Antibody Fv design against a Massilia DUF6916 protein

The target was a DUF6916 domain-containing protein from unclassified Massilia, possibly a single domain of it: MSILISAFTLAGFSAHLGSAFTLNGSDGLALTLAEAESLPGQAPGASSFSLIFRGPAHALLEQATHTLAHPAMGLLSLFLVPVGREADGVHYQAIFN

The starting Fv, numbered sequentially along each chain: VH: EVKLVESEGGLVQPGSSMKFSCTASGFNFGKYRMAWVRQVPGKGLEWVANISPFEGYTDYLDSLKSRFIISRDNAKNILYLQMSSLKSEDTATYYCARRFLVLFFDYWGQGTTLTVSS VL: DIVMTQSQKFMSTSVGDRVSVTCKASQNVYTAVAWYQQKPGQSPKALIYSASNRHSGVPDRFTGSGSGTDFTLTINNVQSEDLAYFCQQTYDPPWTFGGGTKLEIK

Folding the sequences together gives this model.
């Protein structure tokens, strides 16, 4: 029996672009994984990447660590920073180092 | 190499219309949010409009919303700015800019100058 | 609209100095601030994104700091060129720029 451990990597998240991540303990509040990219200008050997989640325009999440649930990736504790309001919703960044 | 090349600028009379294009190369244009930013002599930089890559959502500086239209052709890798009812206040250098995620304008074109002579 | 204020339009300095360019947002923009450099006759070039991250190819003598409303671009070892520096918030439309700070090298 093999146990597969989900990797929280740029490639792993990129496979789930467009899918919903639900706030744990929130009634139905979902964030869409809208973008995933390597961060530019990193120090040599660094491989940081950024996720952008899109949430509803009318609900602003605090800058804090939030627990998100995803059917394939399980529970994730992500520090989310609001990084902009766009016509398509509020965007939040999580950075992985 | 990321490249953004704006079409030729010009001198026009107040009330005229003009359309700028920006030809993009060296990246997957259809994936990126794009913008127009202008630099007004003596007043600095002013964001004009944004356009999203997929749904085509647009945002505009409120004062320009009724006169300016941002659009894109993802098949041709071209960003557009249609400007109508031009005023002397629209005199500026206009830059095509790429947004990295929703964070910043990571690449800018060389700019194209519009002069609206009263 | 969120106003980005660069209170000093001109700063006199000398080659090799350490200079801090400040930018104040009229409301919380979290870390959604970028810094740009512009040479005369050229388009802006990105220096800093997300308040503190250097863009590709930017020397480490440029450091961004701050969050919320108060932001600083620190330039160590100032070079001999007159350059302008602009902050921008990208949190809430319109995506406003500061008025710019021009270094005047003595």
């Amino acid at each position: 029996m093999s146990i597969l451990i989900s990797a929280f990597t740029l490639a792993g998240f990129s496979a789930h672009l467009g899918s919903a991540f639900t706030l744990n303990g929130s009634d139905g509040l979902a964030l869409t994984l809208a973008e995933a990219e390597s961060l530019p200008g990193q120090a040599p050997g660094a491989s940081s990447f950024s996720l952008i989640f899109r949430g509803p325009a009318h609900a602003l999440l605090e800058q804090a660590t939030h627990t998100l649930a995803h059917p394939a990736m399980g529970l994730l504790s992500l520090f989310l920073v609001p990084v902009g309001r766009e016509a398509d919703g509020v965007h939040y960044q999580a950075i992985f180092n | 190499e990321v490249k953004l090349v704006e079409s030729e600028g010009g001198l026009v009379q107040p009330g005229s219309s003009m359309k700028f294009s920006c030809t993009a190369s060296g990246f997957n244009f259809g994936k990126y949010r794009m913008a127009w930013v202008r630099q007004v002599p003596g007043k600095g930089l002013e964001w004009v409009a944004n356009i999203s890559p997929f749904e085509g959502y647009t945002d505009y500086l409120d004062s320009l919303k009724s006169r300016f239209i941002i659009s894109r052709d993802n098949a041709k890798n071209i960003l557009y700015l249609q400007m109508s009812s031009l005023k002397s206040e629209d005199t500026a250098t206009y830059y095509c800019a790429r947004r990295f995620l929703v964070l910043f304008f990571d690449y800018w074109g060389q700019g194209t100058t519009l002069t609206v002579s009263s | 609209d969120i106003v980005m204020t660069q209170s000093q339009k001109f700063m006199s300095t000398s080659v090799g100095d350490r200079v801090s360019v400040t930018c104040k947002a009229s409301q919380n923009v979290y870390t959604a601030v970028a810094w740009y450099q512009q040479k005369p006759g050229q388009s802006p070039k990105a220096l800093i994104y997300s308040a503190s991250n250097r863009h590709s190819g930017v020397p480490d003598r440029f450091t961004g700091s701050g969050s919320g409303t108060d932001f600083t671009l620190t330039i160590n070892n100032v070079q001999s060129e007159d350059l302008a520096y602009f902050c921008q918030q990208t949190y809430d439309p319109p995506w406003t720029f500061g008025g710019g700070t021009k270094l005047e090298i003595k």

All structures and binding effects here were computed, and would need confirmation by experiment.

Trial 1 changed light-chain valine 33, which had no steady target contact, to leucine. Predicted binding was essentially unchanged, and the starting design remained the current lead. Leucine made no steady contact either. Heavy-chain Lys31 lost its salt bridge to target Glu37, apparently at little cost.

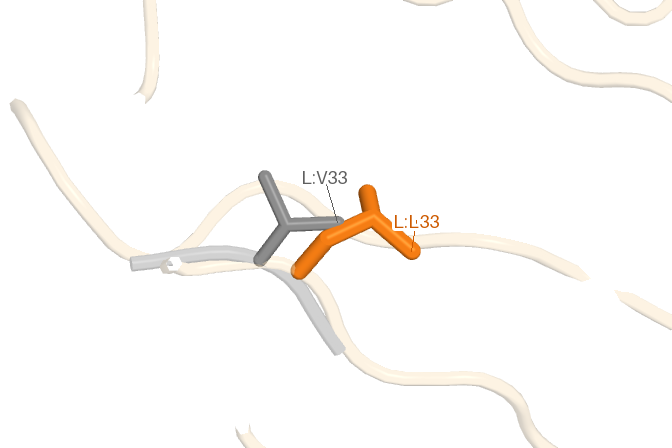
Light-chain valine 33 to leucine, with the old side chain gray and the new one orange; target residues, blue in close-ups, are too distant to appear. Dashes in these pictures mark polar contacts in a single prediction; the description keeps to bonds found in a majority of the models.

Trial 2 changed light-chain threonine 90, which grazed target Val83 and Gly84, to asparagine. Predicted affinity fell. The complex could not be modelled reliably; perhaps the branched threonine helped shape CDR-L3.

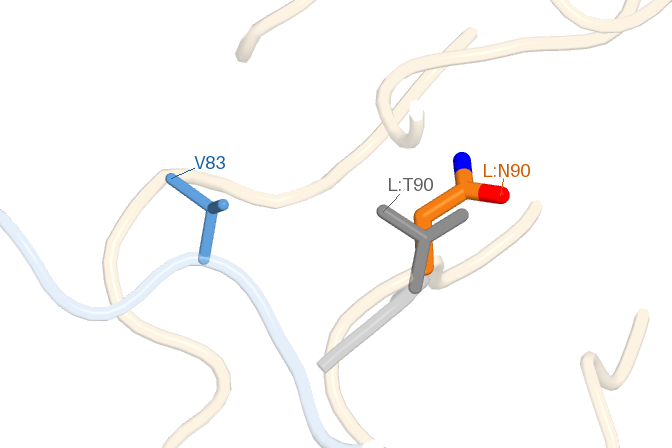
Light-chain threonine 90 to asparagine, near target Val83.

Trial 3 paired heavy-chain arginine 33 to phenylalanine with heavy-chain aspartate 59 to glutamate. The arginine had formed salt bridges with target Glu35, Glu86 and Asp88, while the aspartate lay near the like-charged Glu86. The pair was predicted to be damaging. No dependable binding geometry emerged, plausibly because this acidic patch lost a positive partner.

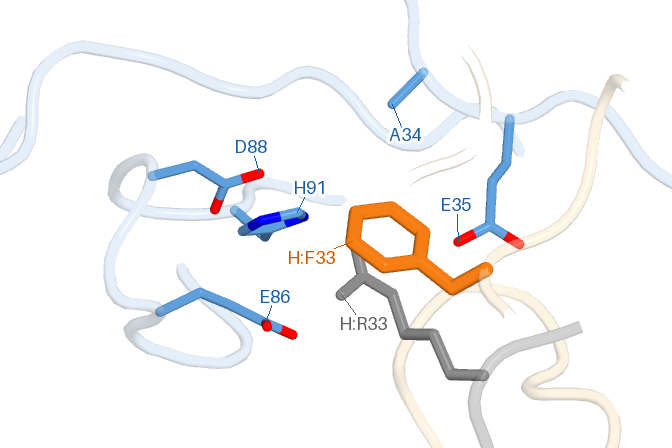
Heavy-chain arginine 33 to phenylalanine, with target Glu35, Glu86 and Asp88.

Trial 4 changed heavy-chain arginine 99, salt-bridged to target Glu86, to histidine, and light-chain proline 93, resting against target Arg85, to lysine. By the model, this variant was less likely to bind. Its placement was uncertain, but a mostly neutral histidine could weaken the bridge, and lysine could repel the target arginine.

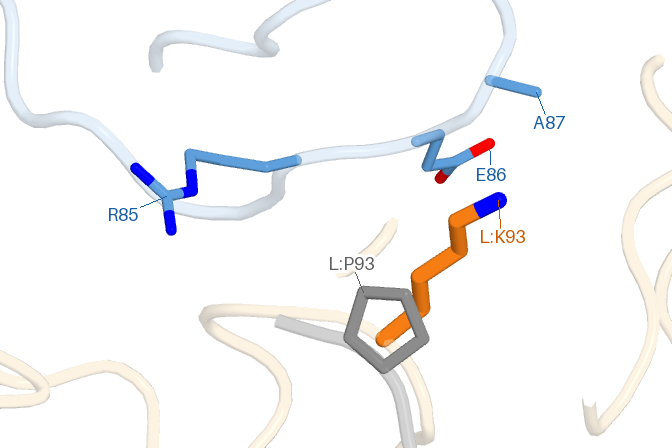
Light-chain proline 93 to lysine, with target Arg85, Glu86 and Ala87.

Trial 5 combined heavy-chain arginine 99 to histidine with light-chain tyrosine 49 to aspartate. This framework tyrosine had lain against target Leu39 and Pro40, hydrogen-bonding to the proline's backbone. Predicted binding was reduced. With no trustworthy structure, either the missing positive charge or the missing ring could have been responsible.

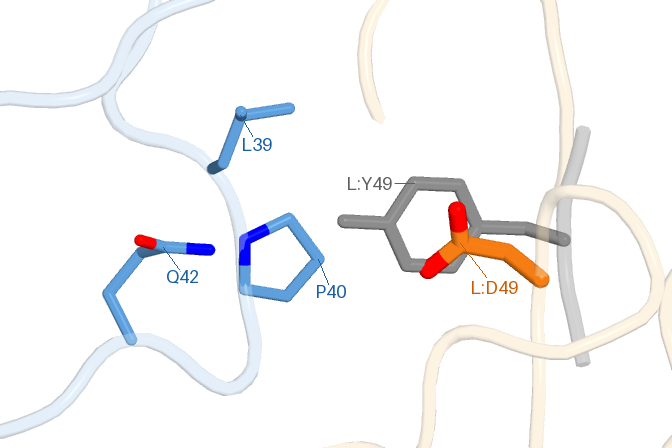
Light-chain tyrosine 49 to aspartate, with target Leu39, Pro40 and Gln42.

Trial 6 changed heavy-chain phenylalanine 105, a CDR-H3 residue without steady target contact, to methionine. Predicted affinity rose, and this became the current lead. Methionine also stayed off the target, and heavy-chain Arg33 came near the like-charged target Arg54. These contacts did not explain the gain.

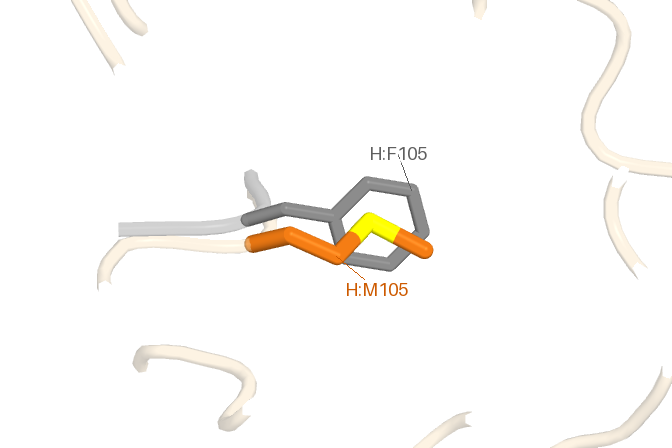
Heavy-chain phenylalanine 105 to methionine, with no target residue close enough to draw.

Trial 7 changed heavy-chain phenylalanine 100, which covered target Glu37, Leu39 and Pro40, to leucine. The substitution was predicted to be damaging. The Fv could not be placed with confidence, suggesting that a smaller hydrophobic group could not replace the broad ring.

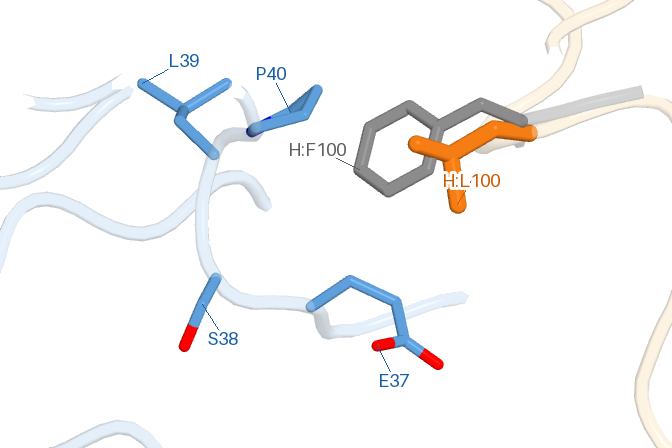
Heavy-chain phenylalanine 100 to leucine, with target Glu37 through Pro40.

Trial 8 changed heavy-chain leucine 101 to aspartate and light-chain serine 56 to isoleucine. The leucine had touched target Glu35, Glu37 and Ile52, and the serine had hydrogen-bonded to the target Gly41 backbone. Predicted affinity fell. Aspartate bonded to target His91 but sat beside Glu35, while isoleucine traded the backbone bond for contact with target Pro40. Heavy-chain Arg33 lost its bridges to target Glu35 and Glu86, so disturbed charge pairing probably contributed.

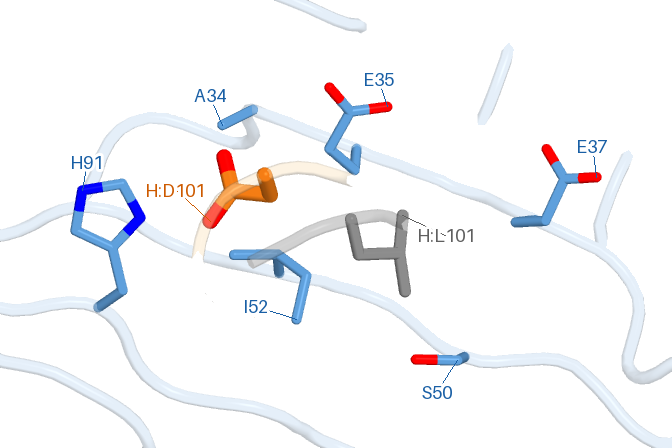
Heavy-chain leucine 101 to aspartate, with target Glu35, Glu37, Ile52 and His91.

Trial 9 made two light-chain substitutions, alanine 32 to serine and proline 93 to valine. The old residues had rested against target Val83 and Arg85, respectively. Predicted binding was greatly improved, and both entered the current lead. Serine hydrogen-bonded to the target Val83 backbone, valine only brushed target Arg85 and Glu86, and heavy-chain Asp59 gained a bond to the target Ala87 backbone. The new bonds may explain the gain, though neither substitution was tested alone.

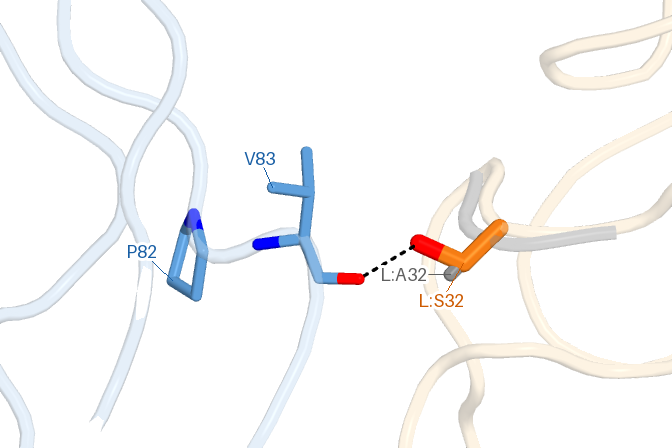
Light-chain alanine 32 to serine, with target Pro82 and Val83.

Trial 10 changed heavy-chain leucine 103, which touched target Val83, to phenylalanine, and light-chain aspartate 92, which lay against target Arg85 in a salt bridge, to glutamate. Predicted affinity fell sharply. Both kept their partners, although glutamate retained only the bridge. The contacts hardly explained so large a loss; the bigger side chains may have fitted poorly.

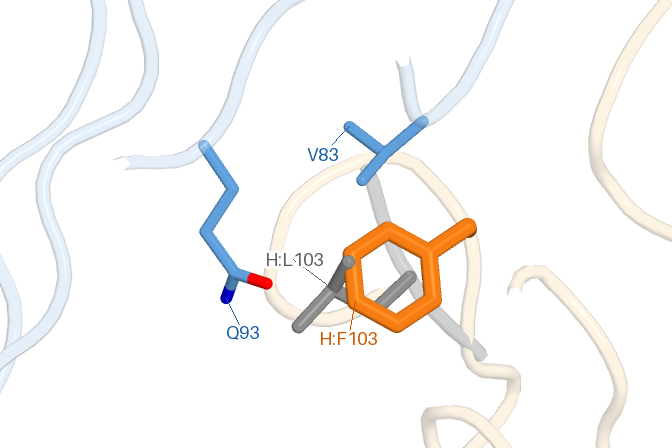
Heavy-chain leucine 103 to phenylalanine, with target Val83 and Gln93.

Trial 11 tested light-chain tyrosine 49 to aspartate alone, at the residue that covered and hydrogen-bonded to target Pro40. The variant was much less likely to bind, by the model. Aspartate made no steady contact, and light-chain Ser56 lost its bond to target Gly41. The tyrosine probably anchored this target loop, which a short carboxylate could not reach.

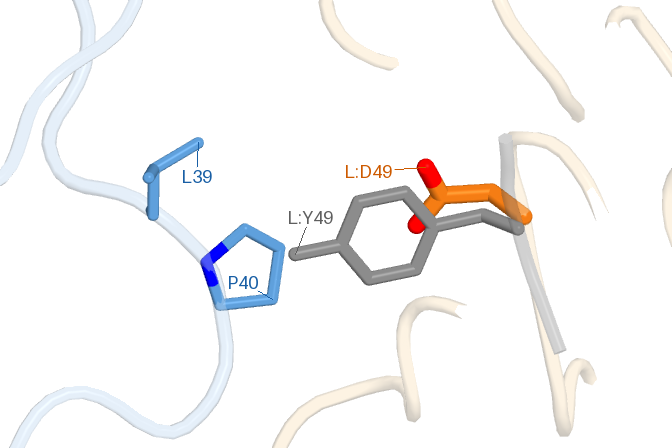
Light-chain tyrosine 49 to aspartate, with target Leu39 and Pro40.

Trial 12 changed heavy-chain serine 52, which lacked steady contact, to threonine, and heavy-chain leucine 101, against target Glu35, Glu37 and Ile52, to glycine. The pair was predicted to be advantageous and joined the current lead. Threonine grazed target Asp88, glycine grazed target Glu35, and heavy-chain Phe104 now reached target Pro40. Glycine may have let CDR-H3 settle differently, but its share of the gain was not isolated.

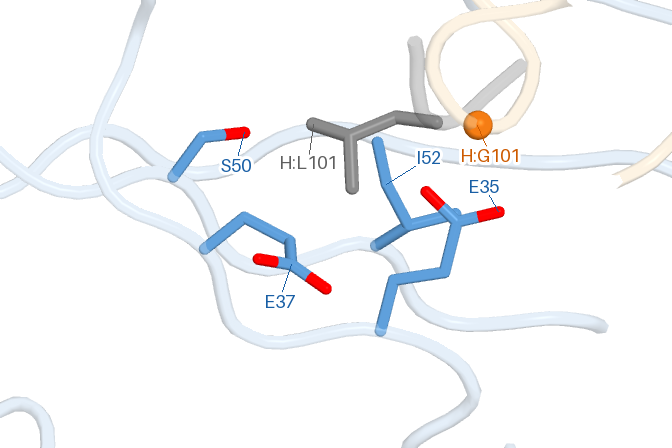
Heavy-chain leucine 101 to glycine, with target Glu35, Glu37, Ser50 and Ile52.

Trial 13 changed heavy-chain tyrosine 57, lying against target Asp88, to serine, and heavy-chain glycine 101, near target Glu35, to aspartate. Predicted binding was strongly reduced. Serine only skimmed target Ala87, while aspartate again bonded to target His91 and crowded Glu35. Lost aromatic packing and charge repulsion probably outweighed that bond.

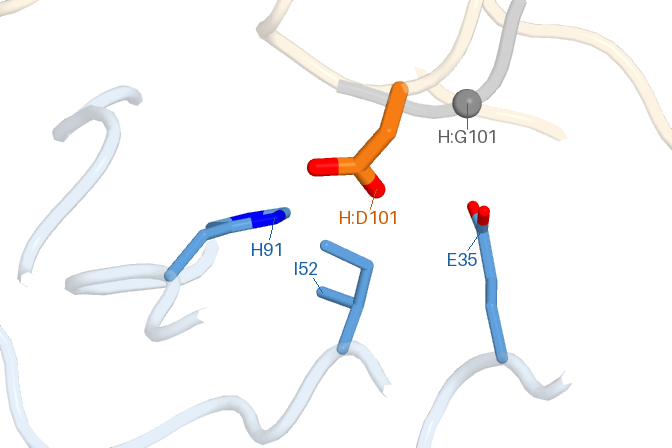
Heavy-chain glycine 101 to aspartate, with target Glu35, Ile52 and His91.

Trial 14 changed heavy-chain phenylalanine 100, then over target Glu37 and Pro40, to leucine, and light-chain serine 32, bonded to the target Val83 backbone, to alanine. Predicted affinity fell. Leucine made no steady contact, and alanine touched the target valine without the hydrogen bond. Since the leucine had been unfavorable alone, this did not establish the serine's value.

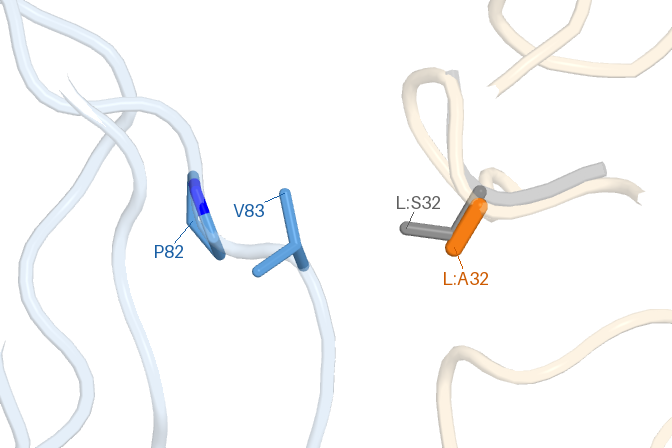
Light-chain serine 32 to alanine, with target Pro82 and Val83.

Trial 15 changed heavy-chain phenylalanine 100 to arginine and light-chain serine 56 to tyrosine, replacing the ring over target Glu37 and Pro40 and the hydroxyl bonded to target Gly41. By the model, binding became less likely. Arginine formed a salt bridge with target Glu37, but tyrosine found no steady partner and heavy-chain Phe104 left target Pro40. The new bridge apparently could not repay the looser hold on this loop.

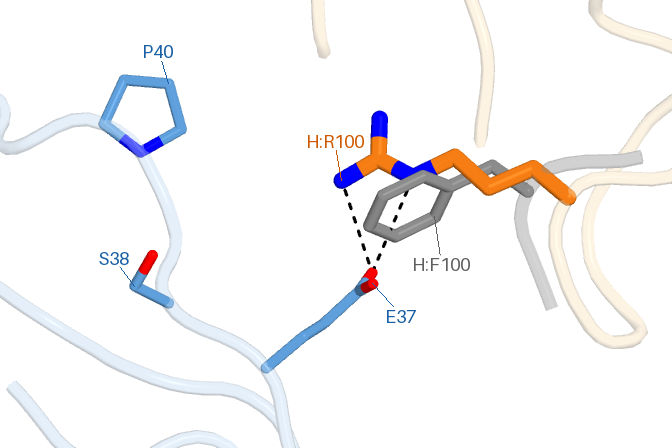
Heavy-chain phenylalanine 100 to arginine, with target Glu37, Ser38 and Pro40.

Trial 16 changed heavy-chain asparagine 50, which brushed target Glu86, to tyrosine, and light-chain tyrosine 30, spread over target Gln63, Val81 and Pro82, to histidine. The pair was predicted to be severely damaging. The new tyrosine hydrogen-bonded to target Glu86 and the Ala87 backbone, but heavy-chain Arg33 lost its bond to target His91, and the new histidine made only glancing contact. Disturbed neighbors, lost hydrophobic packing or both could account for the drop.

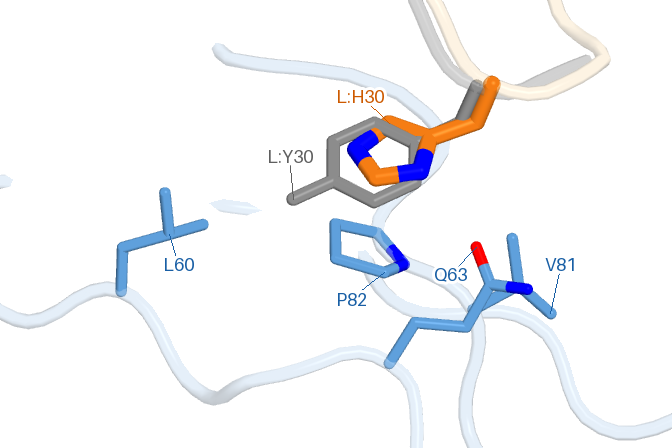
Light-chain tyrosine 30 to histidine, with target Leu60, Gln63, Val81 and Pro82.

Trial 17 changed heavy-chain arginine 33 to glutamate and light-chain tyrosine 91 to glutamine. The arginine had bridged target Glu35, Glu86 and Asp88; the tyrosine had covered target Pro82 and Val83 and shared a backbone hydrogen bond with Arg85. Predicted affinity fell steeply. No reliable complex emerged, but placing an acid among acids and removing a ring were both plausible causes.

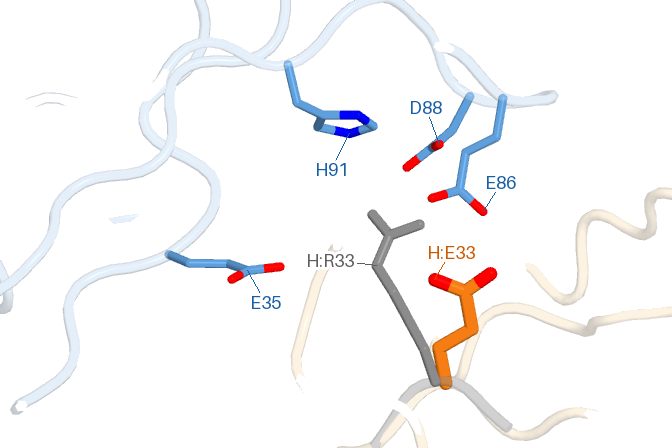
Heavy-chain arginine 33 to glutamate, overlaid on the earlier design's pose, with target Glu35, Glu86, Asp88 and His91.

The best design came from trial 12 and was far more likely to bind than the start, by the model. It carried heavy-chain Thr52, Gly101 and Met105 with light-chain Ser32 and Val93, and its interface was predicted with confidence.

Its sequence: VH: EVKLVESEGGLVQPGSSMKFSCTASGFNFGKYRMAWVRQVPGKGLEWVANITPFEGYTDYLDSLKSRFIISRDNAKNILYLQMSSLKSEDTATYYCARRFGVLFMDYWGQGTTLTVSS VL: DIVMTQSQKFMSTSVGDRVSVTCKASQNVYTSVAWYQQKPGQSPKALIYSASNRHSGVPDRFTGSGSGTDFTLTINNVQSEDLAYFCQQTYDVPWTFGGGTKLEIK

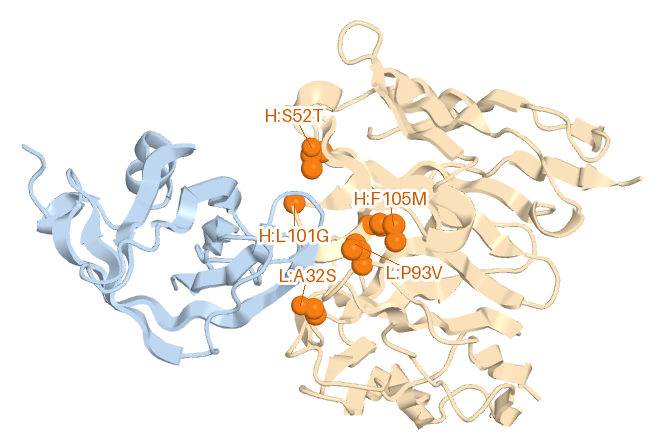
The whole final complex, with the target pale blue, the binder pale orange and side chains that differ from the start as orange spheres.

The predictions favored positive charge facing target Glu35, Glu86 and Asp88, supplied by heavy-chain Arg33 and Arg99. Around target Pro40 they favored aromatic rings, most clearly heavy-chain Phe100 and light-chain Tyr49. Light-chain Tyr30 and Tyr91 covered the target strand around Pro82, and heavy-chain Tyr57 met target Asp88. Small hydroxyl groups at light-chain 32 and 56 reached the target backbone, while heavy-chain Leu103 and light-chain Asp92 suited target Val83 and Arg85 better than a larger pair did. Many of these preferences rested on paired substitutions. On that evidence, the things to avoid were acids at heavy-chain 33 and 101, asparagine at light-chain 90, and giving up an interface ring, even when a new salt bridge or hydrogen bond came with the change.